# Designing a nanobody against a cupin barrel protein

The target is a Cupin 2 conserved barrel domain-containing protein from Hymenobacteraceae.

Target sequence: MKMNIPEQLEFKDDKPATLQLKNTDKQHTIVIGLKKGQILKKHFSATPALLIVLKGLIAFEMEGTTTQVAALNTFDIPPTIPHEVTGVEESIFLLIKDKA

Starting nanobody, numbered sequentially along the chain: QVQLVESGGGLVQAGGSLRLACIASGRTSSIVLMAWFRQAPGKEREFVAAIRWRSGRTYYGESVKGRFTISRDNAKNTVYLQMNRLKPEDTAVYFCAANVPPEDSDDEFLLTLFWGQGTQVTVSS

Modelled complex:
């Protein structure tokens, strides 16, 4: 079934927007929407994840280093390292997380 | 909101053992993952071990694999770290950590990391 992400994703003032695309035994795929300045708060995953930017520009902070990731670019998120994501501008990105 | 309190740290000779405990309180039913990190003087916090709260699946850092064992007691909201064959380089403050989603969250993707106060482990040669 076709899904239109912009139509389904509801941006919020008090927290990041989320939209679950796929939840299987092996992986989670979720859309995250950030208004300018919003933060996906620091956390870590026990398993690897892939971040793919669909729109906008985010700042990815990990171990004191910040990497900006623009639309149509990706970032491999290592397991076990705390990280956070800030919307440098209004942004939409995918997180594809392993479940193992 | 989750509060984490560690215990069990102390001074031990190289080759010895210690068992750390971390008791969680507050929104404990929402905990997704609990973990131990450690921080030696002048270093960044280093991942030690993690356990998925519901499934019990465990993960270990390379430097402790085979020597440390993480376990949980869900009835007591407690996670443990059994540390065997301790080495001087294991000397650090050990922090308990928990990933917890917002109470009315869309799900586990909006996790926030909570830390305990830490417990000192010192391994003498």
């Amino acid at each position: 079934m076709k899904m239109n992400i912009p139509e389904q994703l509801e941006f919020k003032d008090d927290k990041p927007a989320t939209l679950q695309l796929k939840n299987t035994d092996k992986q989670h795929t979720i859309v995250i929407g950030l208004k300018k300045g919003q933060i996906l708060k620091k956390h870590f995953s026990a398993t690897p994840a892939l971040l793919i930017v669909l729109k906008g520009l985010i700042a990815f902070e990990m171990e004191g280093t910040t990497t900006q990731v623009a639309a149509l670019n990706t970032f491999d998120i290592p397991p076990t390292i705390p990280h956070e994501v800030t919307g440098v501008e209004e942004s939409i990105f995918l997180l594809i997380k392993d479940k193992a | 909101q989750v509060q984490l309190v560690e215990s069990g740290g102390g001074l031990v000779q190289a080759g010895g053992s210690l068992r750390l405990a971390c008791i969680a309180s507050g929104r404990t039913s929402s905990i997704v993952l609990m973990a131990w990190f450690r921080q030696a003087p002048g270093k960044e916090r280093e991942f030690v071990a993690a356990i998925r709260w519901r499934s019990g699946r465990t993960y270990y850092g390379e430097s402790v694999k085979g020597r440390f064992t993480i376990s949980r007691d869900n009835a007591k909201n407690t996670v443990y770290l059994q540390m065997n064959r301790l080495k001087p380089e294991d000397t650090a403050v050990y922090f308990c950590a928990a990933n917890v989603p917002p109470e009315d969250s869309d799900d586990e993707f909006l996790l926030t990391l909570f830390w305990g106060q830490g417990t000192q482990v010192t391994v003498s040669s």

Every structure and binding outcome here is a computed prediction, and none has been measured.

## CDR3 and the target's loops

The first trial makes the substitution Asn99Phe in CDR3, the binder's third binding loop. Asn99 rests against target Phe44 and hydrogen-bonds to its backbone. In the prediction, the variant falls far short of its parent, the best design so far. The binder can no longer be placed on the target with confidence. Phenylalanine has no side-chain group to make that hydrogen bond, and its ring may also be too bulky for the site.

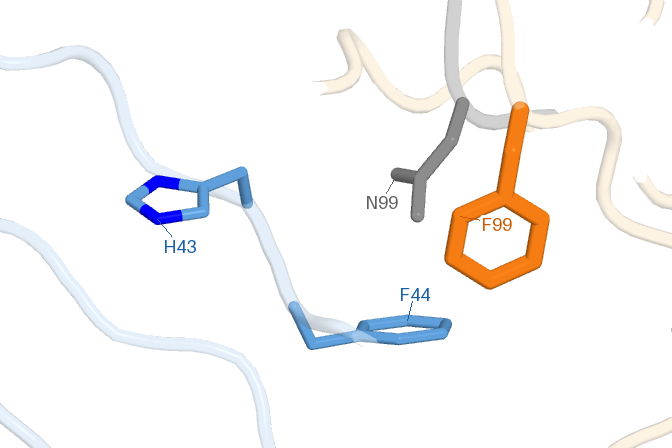
Asn99Phe beside target His43 and Phe44, with the old side chain in gray, the new one in orange and target residues in blue. These views use one predicted model apiece and draw its polar contacts as dashes; the text counts only contacts that most of the models share.

Next comes Leu110Tyr, at a leucine that lies against target Pro16 and Thr18. Introducing it lowers the predicted affinity. The tyrosine keeps both contacts and reaches target Leu40, but binder Asp104 loses its salt bridge to target Lys15, and binder Leu111 comes away from target His43. The larger ring probably shifts the loop, costing more elsewhere than it gains locally.

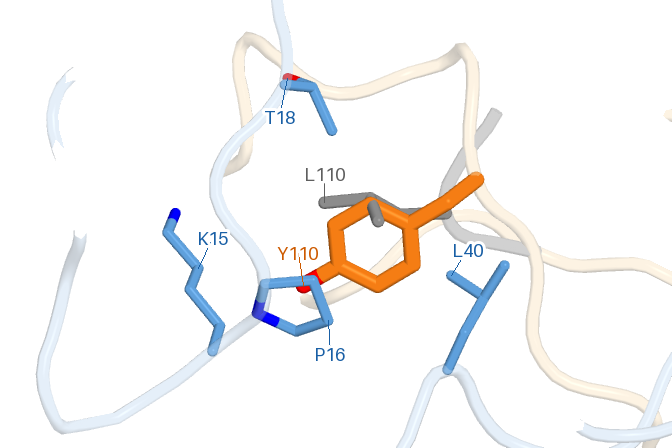
Leu110Tyr with target Lys15, Pro16, Thr18 and Leu40.

Thr112Glu replaces a threonine that only grazes target Lys41 and Lys42. The modelled association is favored over that of the parent. The glutamate lies along Lys41 and forms a salt bridge with it, which suggests that a longer, negatively charged side chain suits this lysine-bearing loop. Glu112 is carried forward in the new parent.

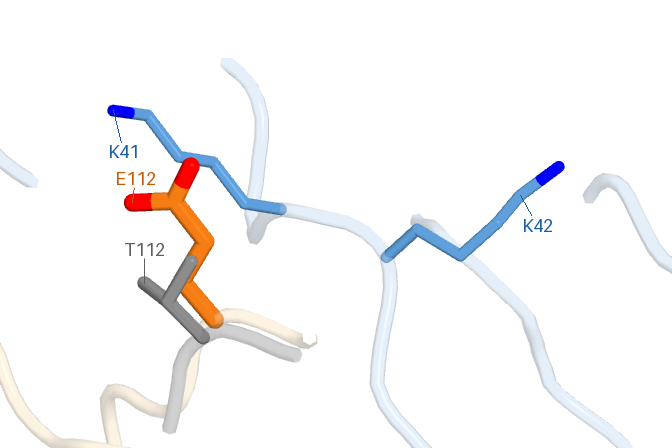
Thr112Glu beside target Lys41 and Lys42.

In this parent, binder Asp107 hydrogen-bonds to Thr18, on a strand of the target. Asp107Phe is predicted to hinder binding. The phenylalanine finds no lasting partner, so the binder seems to trade a hydrogen bond for an unused hydrophobic ring. A close approach of like charges, binder Asp104 and target Asp14, also disappears, but any relief is apparently too small to compensate.

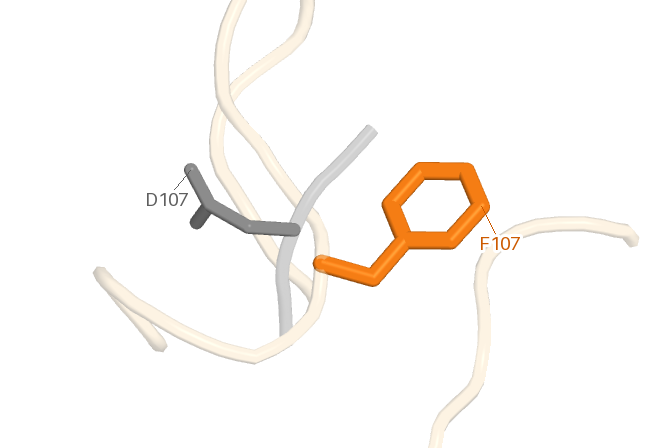
Asp107Phe with the parent laid onto the variant's pose, and no target residue near enough to be drawn.

## CDR2 and CDR3 across the loops and strands

The next trial pairs Tyr59Arg in CDR2 with Phe109Tyr in CDR3. Tyr59 sits against target Ala46 and Thr47, while Phe109 covers the target's strand residues Gln20, His28 and Ile30. One would expect this variant to bind more weakly than the parent. Arg59 still touches Ala46 and adds a hydrogen bond to its backbone, but leaves Thr47. Tyr109 keeps His28 and Ile30 but leaves Gln20. Either loss could matter, and the trial cannot separate them.

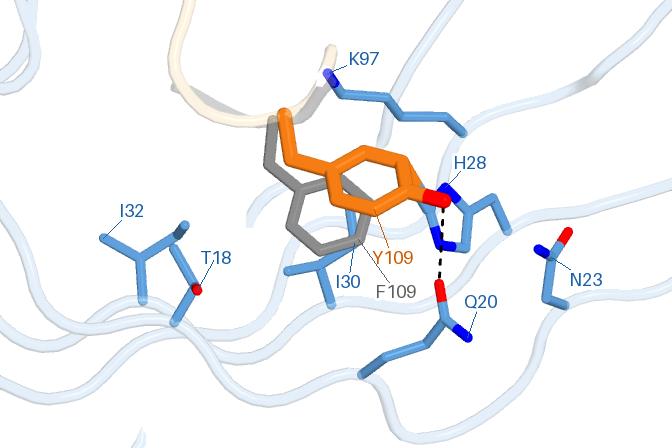
Phe109Tyr among target residues including Gln20, His28 and Ile30.

Leu113Trp changes a residue that nestles against target His43, Phe44 and Pro82, while its backbone hydrogen-bonds to the backbone of target Lys42. The variant is computed to underperform the parent by a wide margin. No reliable bound arrangement emerges. A plausible reading is that tryptophan cannot fit where the two backbones come so close.

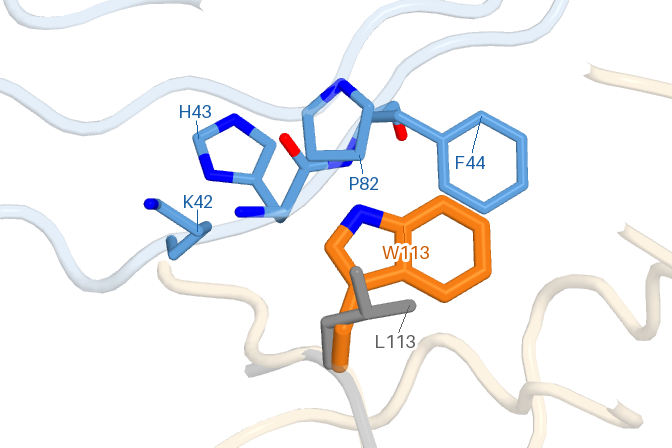
Leu113Trp laid onto the parent's pose, with target Lys42, His43, Phe44 and Pro82.

Arg52Thr and Phe109Leu are tried together. Arg52, in CDR2, only brushes target Ala46, Thr47 and Lys99, and Phe109 lies on target Gln20, His28 and Ile30. Introducing the pair leaves the predicted affinity about the same. Thr52 makes no consistent contact, while Leu109 keeps Ile30 and touches target Thr18 in place of Gln20 and His28. Neither the arginine nor the aromatic ring looks essential, although opposing effects could be cancelling.

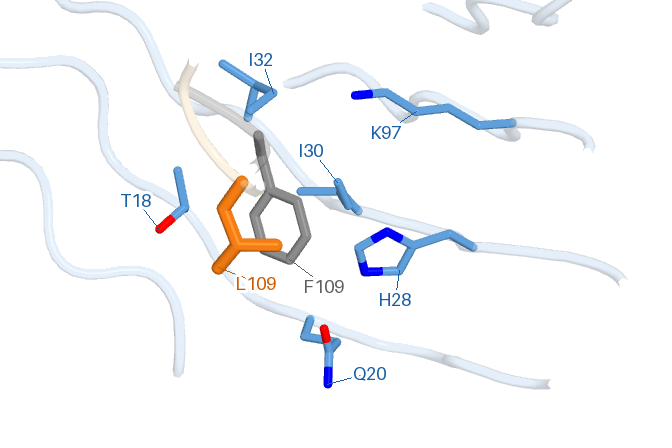
Phe109Leu among target residues including Thr18, Gln20, His28 and Ile30.

Leu111His alters the leucine that leans on target His43. The modelled association is disfavored relative to the parent. The histidine only skims target Lys41, Lys42 and His43, and the salt bridge from binder Asp104 to target Lys15 is lost. A flat, polar ring probably fills this spot less well than an aliphatic side chain, with effects that spread along the loop.

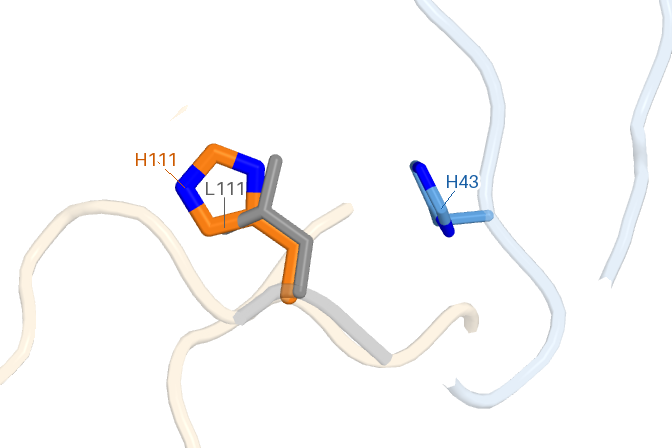
Leu111His next to target His43.

Leu113Ala shortens the side chain that meets target His43, Phe44 and Pro82. For this binder, the substitution is predicted to be roughly neutral. Alanine retains the backbone hydrogen bond to target Lys42 and the contact with Phe44. Other binder residues gain contacts with the target: Phe37 with Thr80, Ala97 with Phe44 and Trp115 with Pro82. The surroundings seem to make up for a smaller residue, though they did not accommodate tryptophan. The parent keeps Leu113.

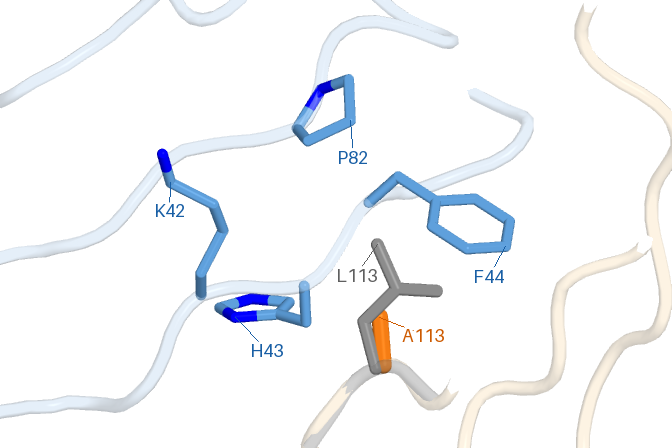
Leu113Ala with target Lys42, His43, Phe44 and Pro82.

Another trial combines Arg52Leu with Asp104Trp. Arg52 is at the fringe of the interface, whereas Asp104 makes a salt bridge and a backbone hydrogen bond with target Lys15, close to the like charge of target Asp14. The variant is expected to bind more weakly than the parent. Leu52 stays peripheral. Trp104 settles against target Lys15 and Pro16 without the polar links, and binder Leu110 loses touch with Pro16. The new packing may be a poor exchange for the charge pair, though Arg52Leu could also contribute.

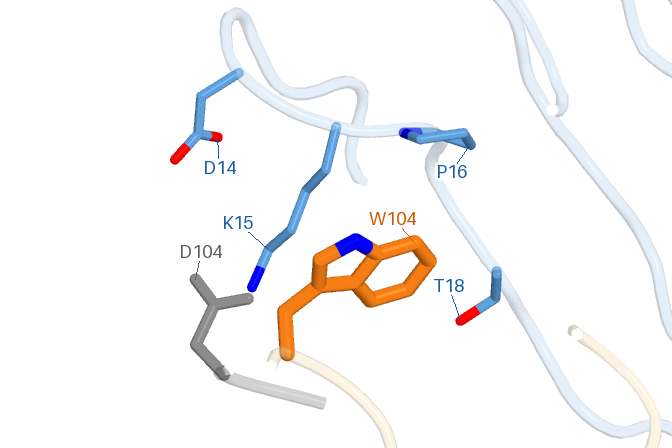
Asp104Trp with target Asp14, Lys15, Pro16 and Thr18.

## Around target Phe44 and Thr18

Tyr59Phe and Asn99Gly come as a pair. Tyr59 contacts target Ala46 and Thr47, and Asn99 both touches target Phe44 and hydrogen-bonds to its backbone. The prediction puts this variant far below the parent. It yields no dependable pose, so its contacts cannot be read. Glycine removes the hydrogen-bonding side chain and may loosen CDR3, but this trial does not isolate it from the change at position 59.

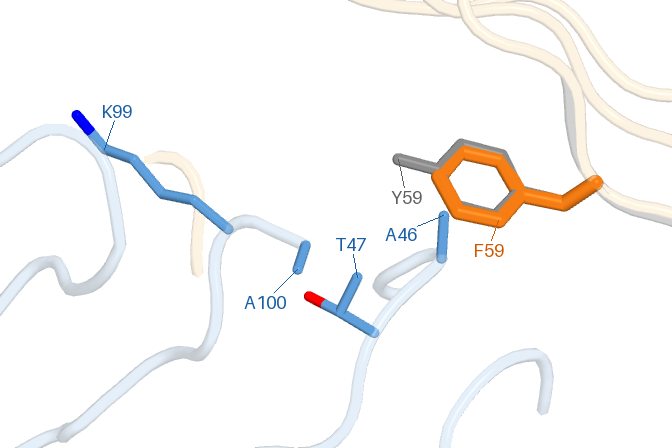
Tyr59Phe laid onto the parent's pose, with target Ala46, Thr47, Lys99 and Ala100.

Asn99Gln with Leu111Val lengthens the amide at target Phe44 and shortens the aliphatic residue at target His43. Introducing them raises the predicted affinity. Gln99 preserves the packing and hydrogen bond with Phe44 and now reaches His43 too, while Val111 still touches His43. The longer amide and smaller neighbor may share this space better, but neither can be credited alone. Both join Glu112 in the parent.

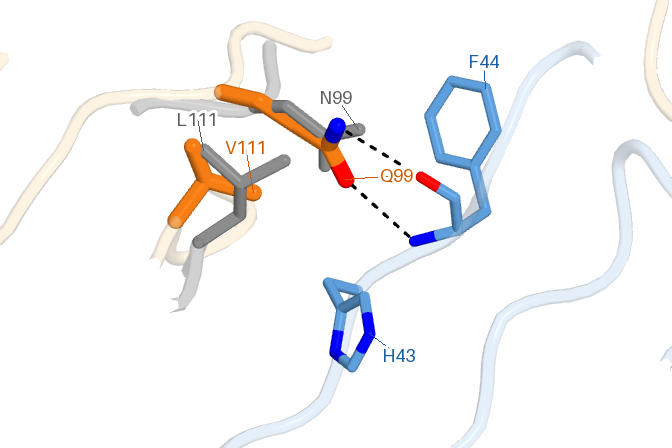
Asn99Gln and Leu111Val beside target His43 and Phe44.

Asp107Gln removes the charge from a residue that now both touches and hydrogen-bonds to target Thr18. The computed association is on par with the parent's. Glutamine loses the packing but keeps the hydrogen bond. Taken with the earlier phenylalanine, this suggests that hydrogen bonding matters more here than negative charge. Asp107 stays.

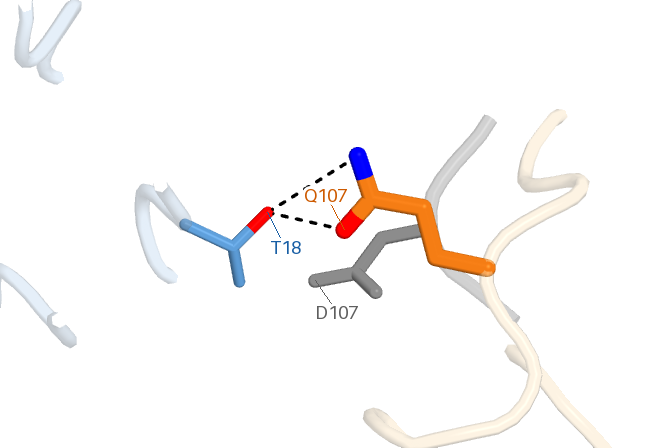
Asp107Gln next to target Thr18.

Tyr59Val and Leu113Gln change two packing residues at once. In this parent Tyr59 rests on target Ala46, and Leu113 meets target His43, Phe44 and Pro82 beside its backbone bond to Lys42. The pair is predicted to hinder binding severely. The binder finds no convincing position on the target. Burying a polar amide beside Phe44 and Pro82 could be costly, as could losing the ring at position 59.

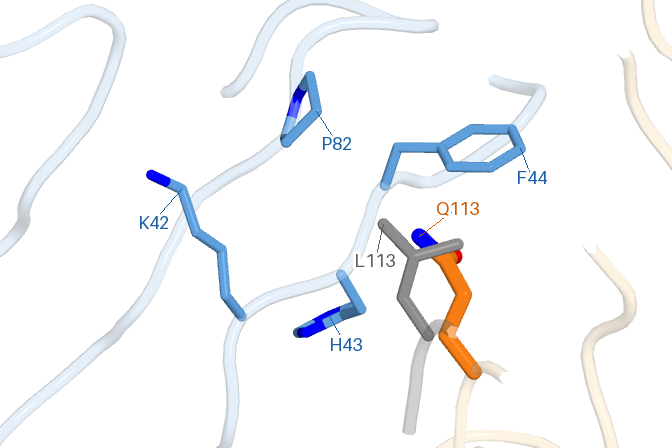
Leu113Gln with target Lys42, His43, Phe44 and Pro82.

## CDR2 and the end of the target chain

Arg57Thr replaces an arginine that touches Ala100, the last residue of the target sequence, and hydrogen-bonds to its backbone. One would expect the variant to bind about as tightly as the parent. Thr57 has no persistent contact, so the arginine's interactions appear to add little, perhaps because chain ends tend to be mobile and exposed to water. The substitution is not kept.

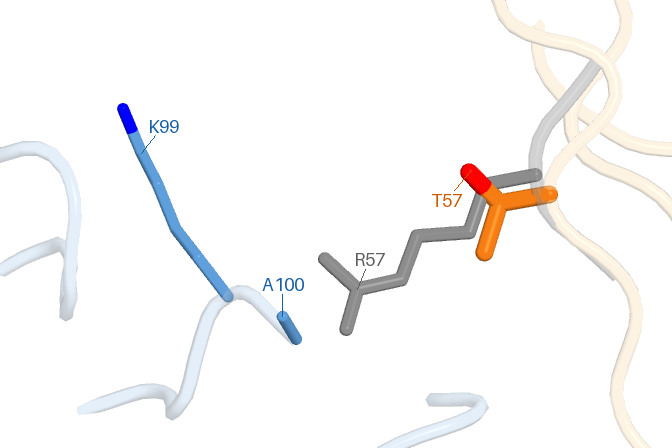
Arg57Thr near target Lys99 and Ala100.

Arg57Thr is then combined with Tyr59Phe, altering the residues that touch target Ala100 and Ala46, respectively. In the prediction, the variant roughly matches the parent. Thr57 just grazes Ala100, while Phe59 lies against target Ala46, Thr47 and Ala100. The tyrosine hydroxyl seems dispensable here, which makes Asn99Gly the likelier cause of the large drop when it accompanied Tyr59Phe. The parent is unchanged.

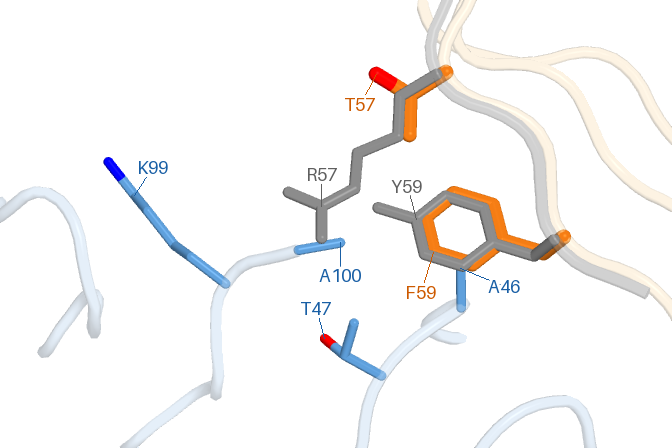
Tyr59Phe and Arg57Thr with target Ala46, Thr47, Lys99 and Ala100.

## The target's strand face

Phe109Asn puts a small amide in place of the ring that, in this parent, lies on target His28 and Ile30. Introducing it increases the predicted affinity. Asn109 hydrogen-bonds to target Gln20 and His28 while still touching Ile30. Nearby, binder Leu110 gains contact with target Lys15, and binder Asp104 loses its backbone hydrogen bond to that lysine. Asparagine probably suits this partly polar patch because it satisfies groups that phenylalanine could only cover. The substitution is kept.

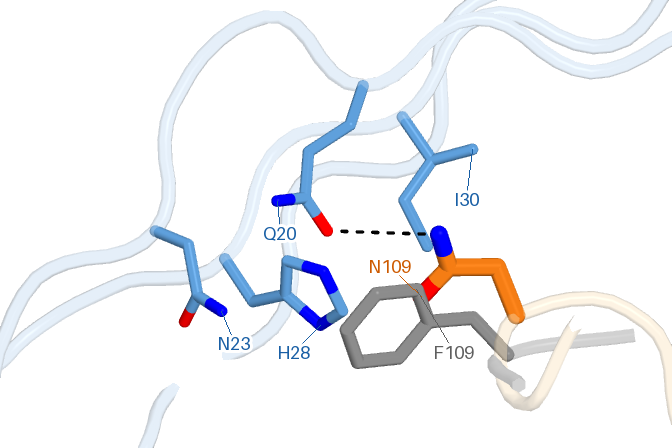
Phe109Asn with target Gln20, Asn23, His28 and Ile30.

## The whole interface

The best design carries Asn99Gln, Phe109Asn, Leu111Val and Thr112Glu. Its interface is modelled with confidence, and its predicted binding is far better than that of the starting nanobody.

Final sequence: QVQLVESGGGLVQAGGSLRLACIASGRTSSIVLMAWFRQAPGKEREFVAAIRWRSGRTYYGESVKGRFTISRDNAKNTVYLQMNRLKPEDTAVYFCAAQVPPEDSDDENLVELFWGQGTQVTVSS

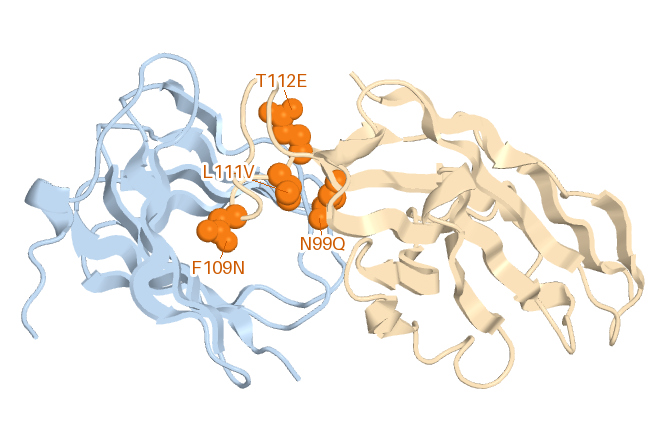
The final complex, with the target in pale blue, the binder in pale orange and the side chains that differ from the start as orange spheres.

The predictions favor a binder built around the target loop from Lys41 to Phe44. Binder Leu33, Ala35, Phe37 and Phe47 surround target Phe44 with hydrophobic surface, though none of them was varied. An amide at binder position 99 bonds to the Phe44 backbone, and glutamine there does best in combination with valine at 111. Position 113 pairs with the backbone of target Lys42 and accepts leucine or alanine. Glutamate is favored at 112 beside target Lys41, although the final model shows packing there without the earlier salt bridge.

On the target's strands, the predictions favor asparagine at binder position 109, a hydrogen-bonding side chain at 107 and leucine at 110. CDR2 looks more forgiving: the arginines at 52 and 57 appear replaceable, and either tyrosine or phenylalanine serves at 59.

They disfavor bulky aromatic replacements at binder positions 99 and 113 most strongly, and also phenylalanine at 107, tyrosine at 110 and histidine at 111. Glycine at 99, tryptophan at 104, glutamine at 113 and non-aromatic residues at 59 deserve caution too, though the evidence against them comes only from paired substitutions.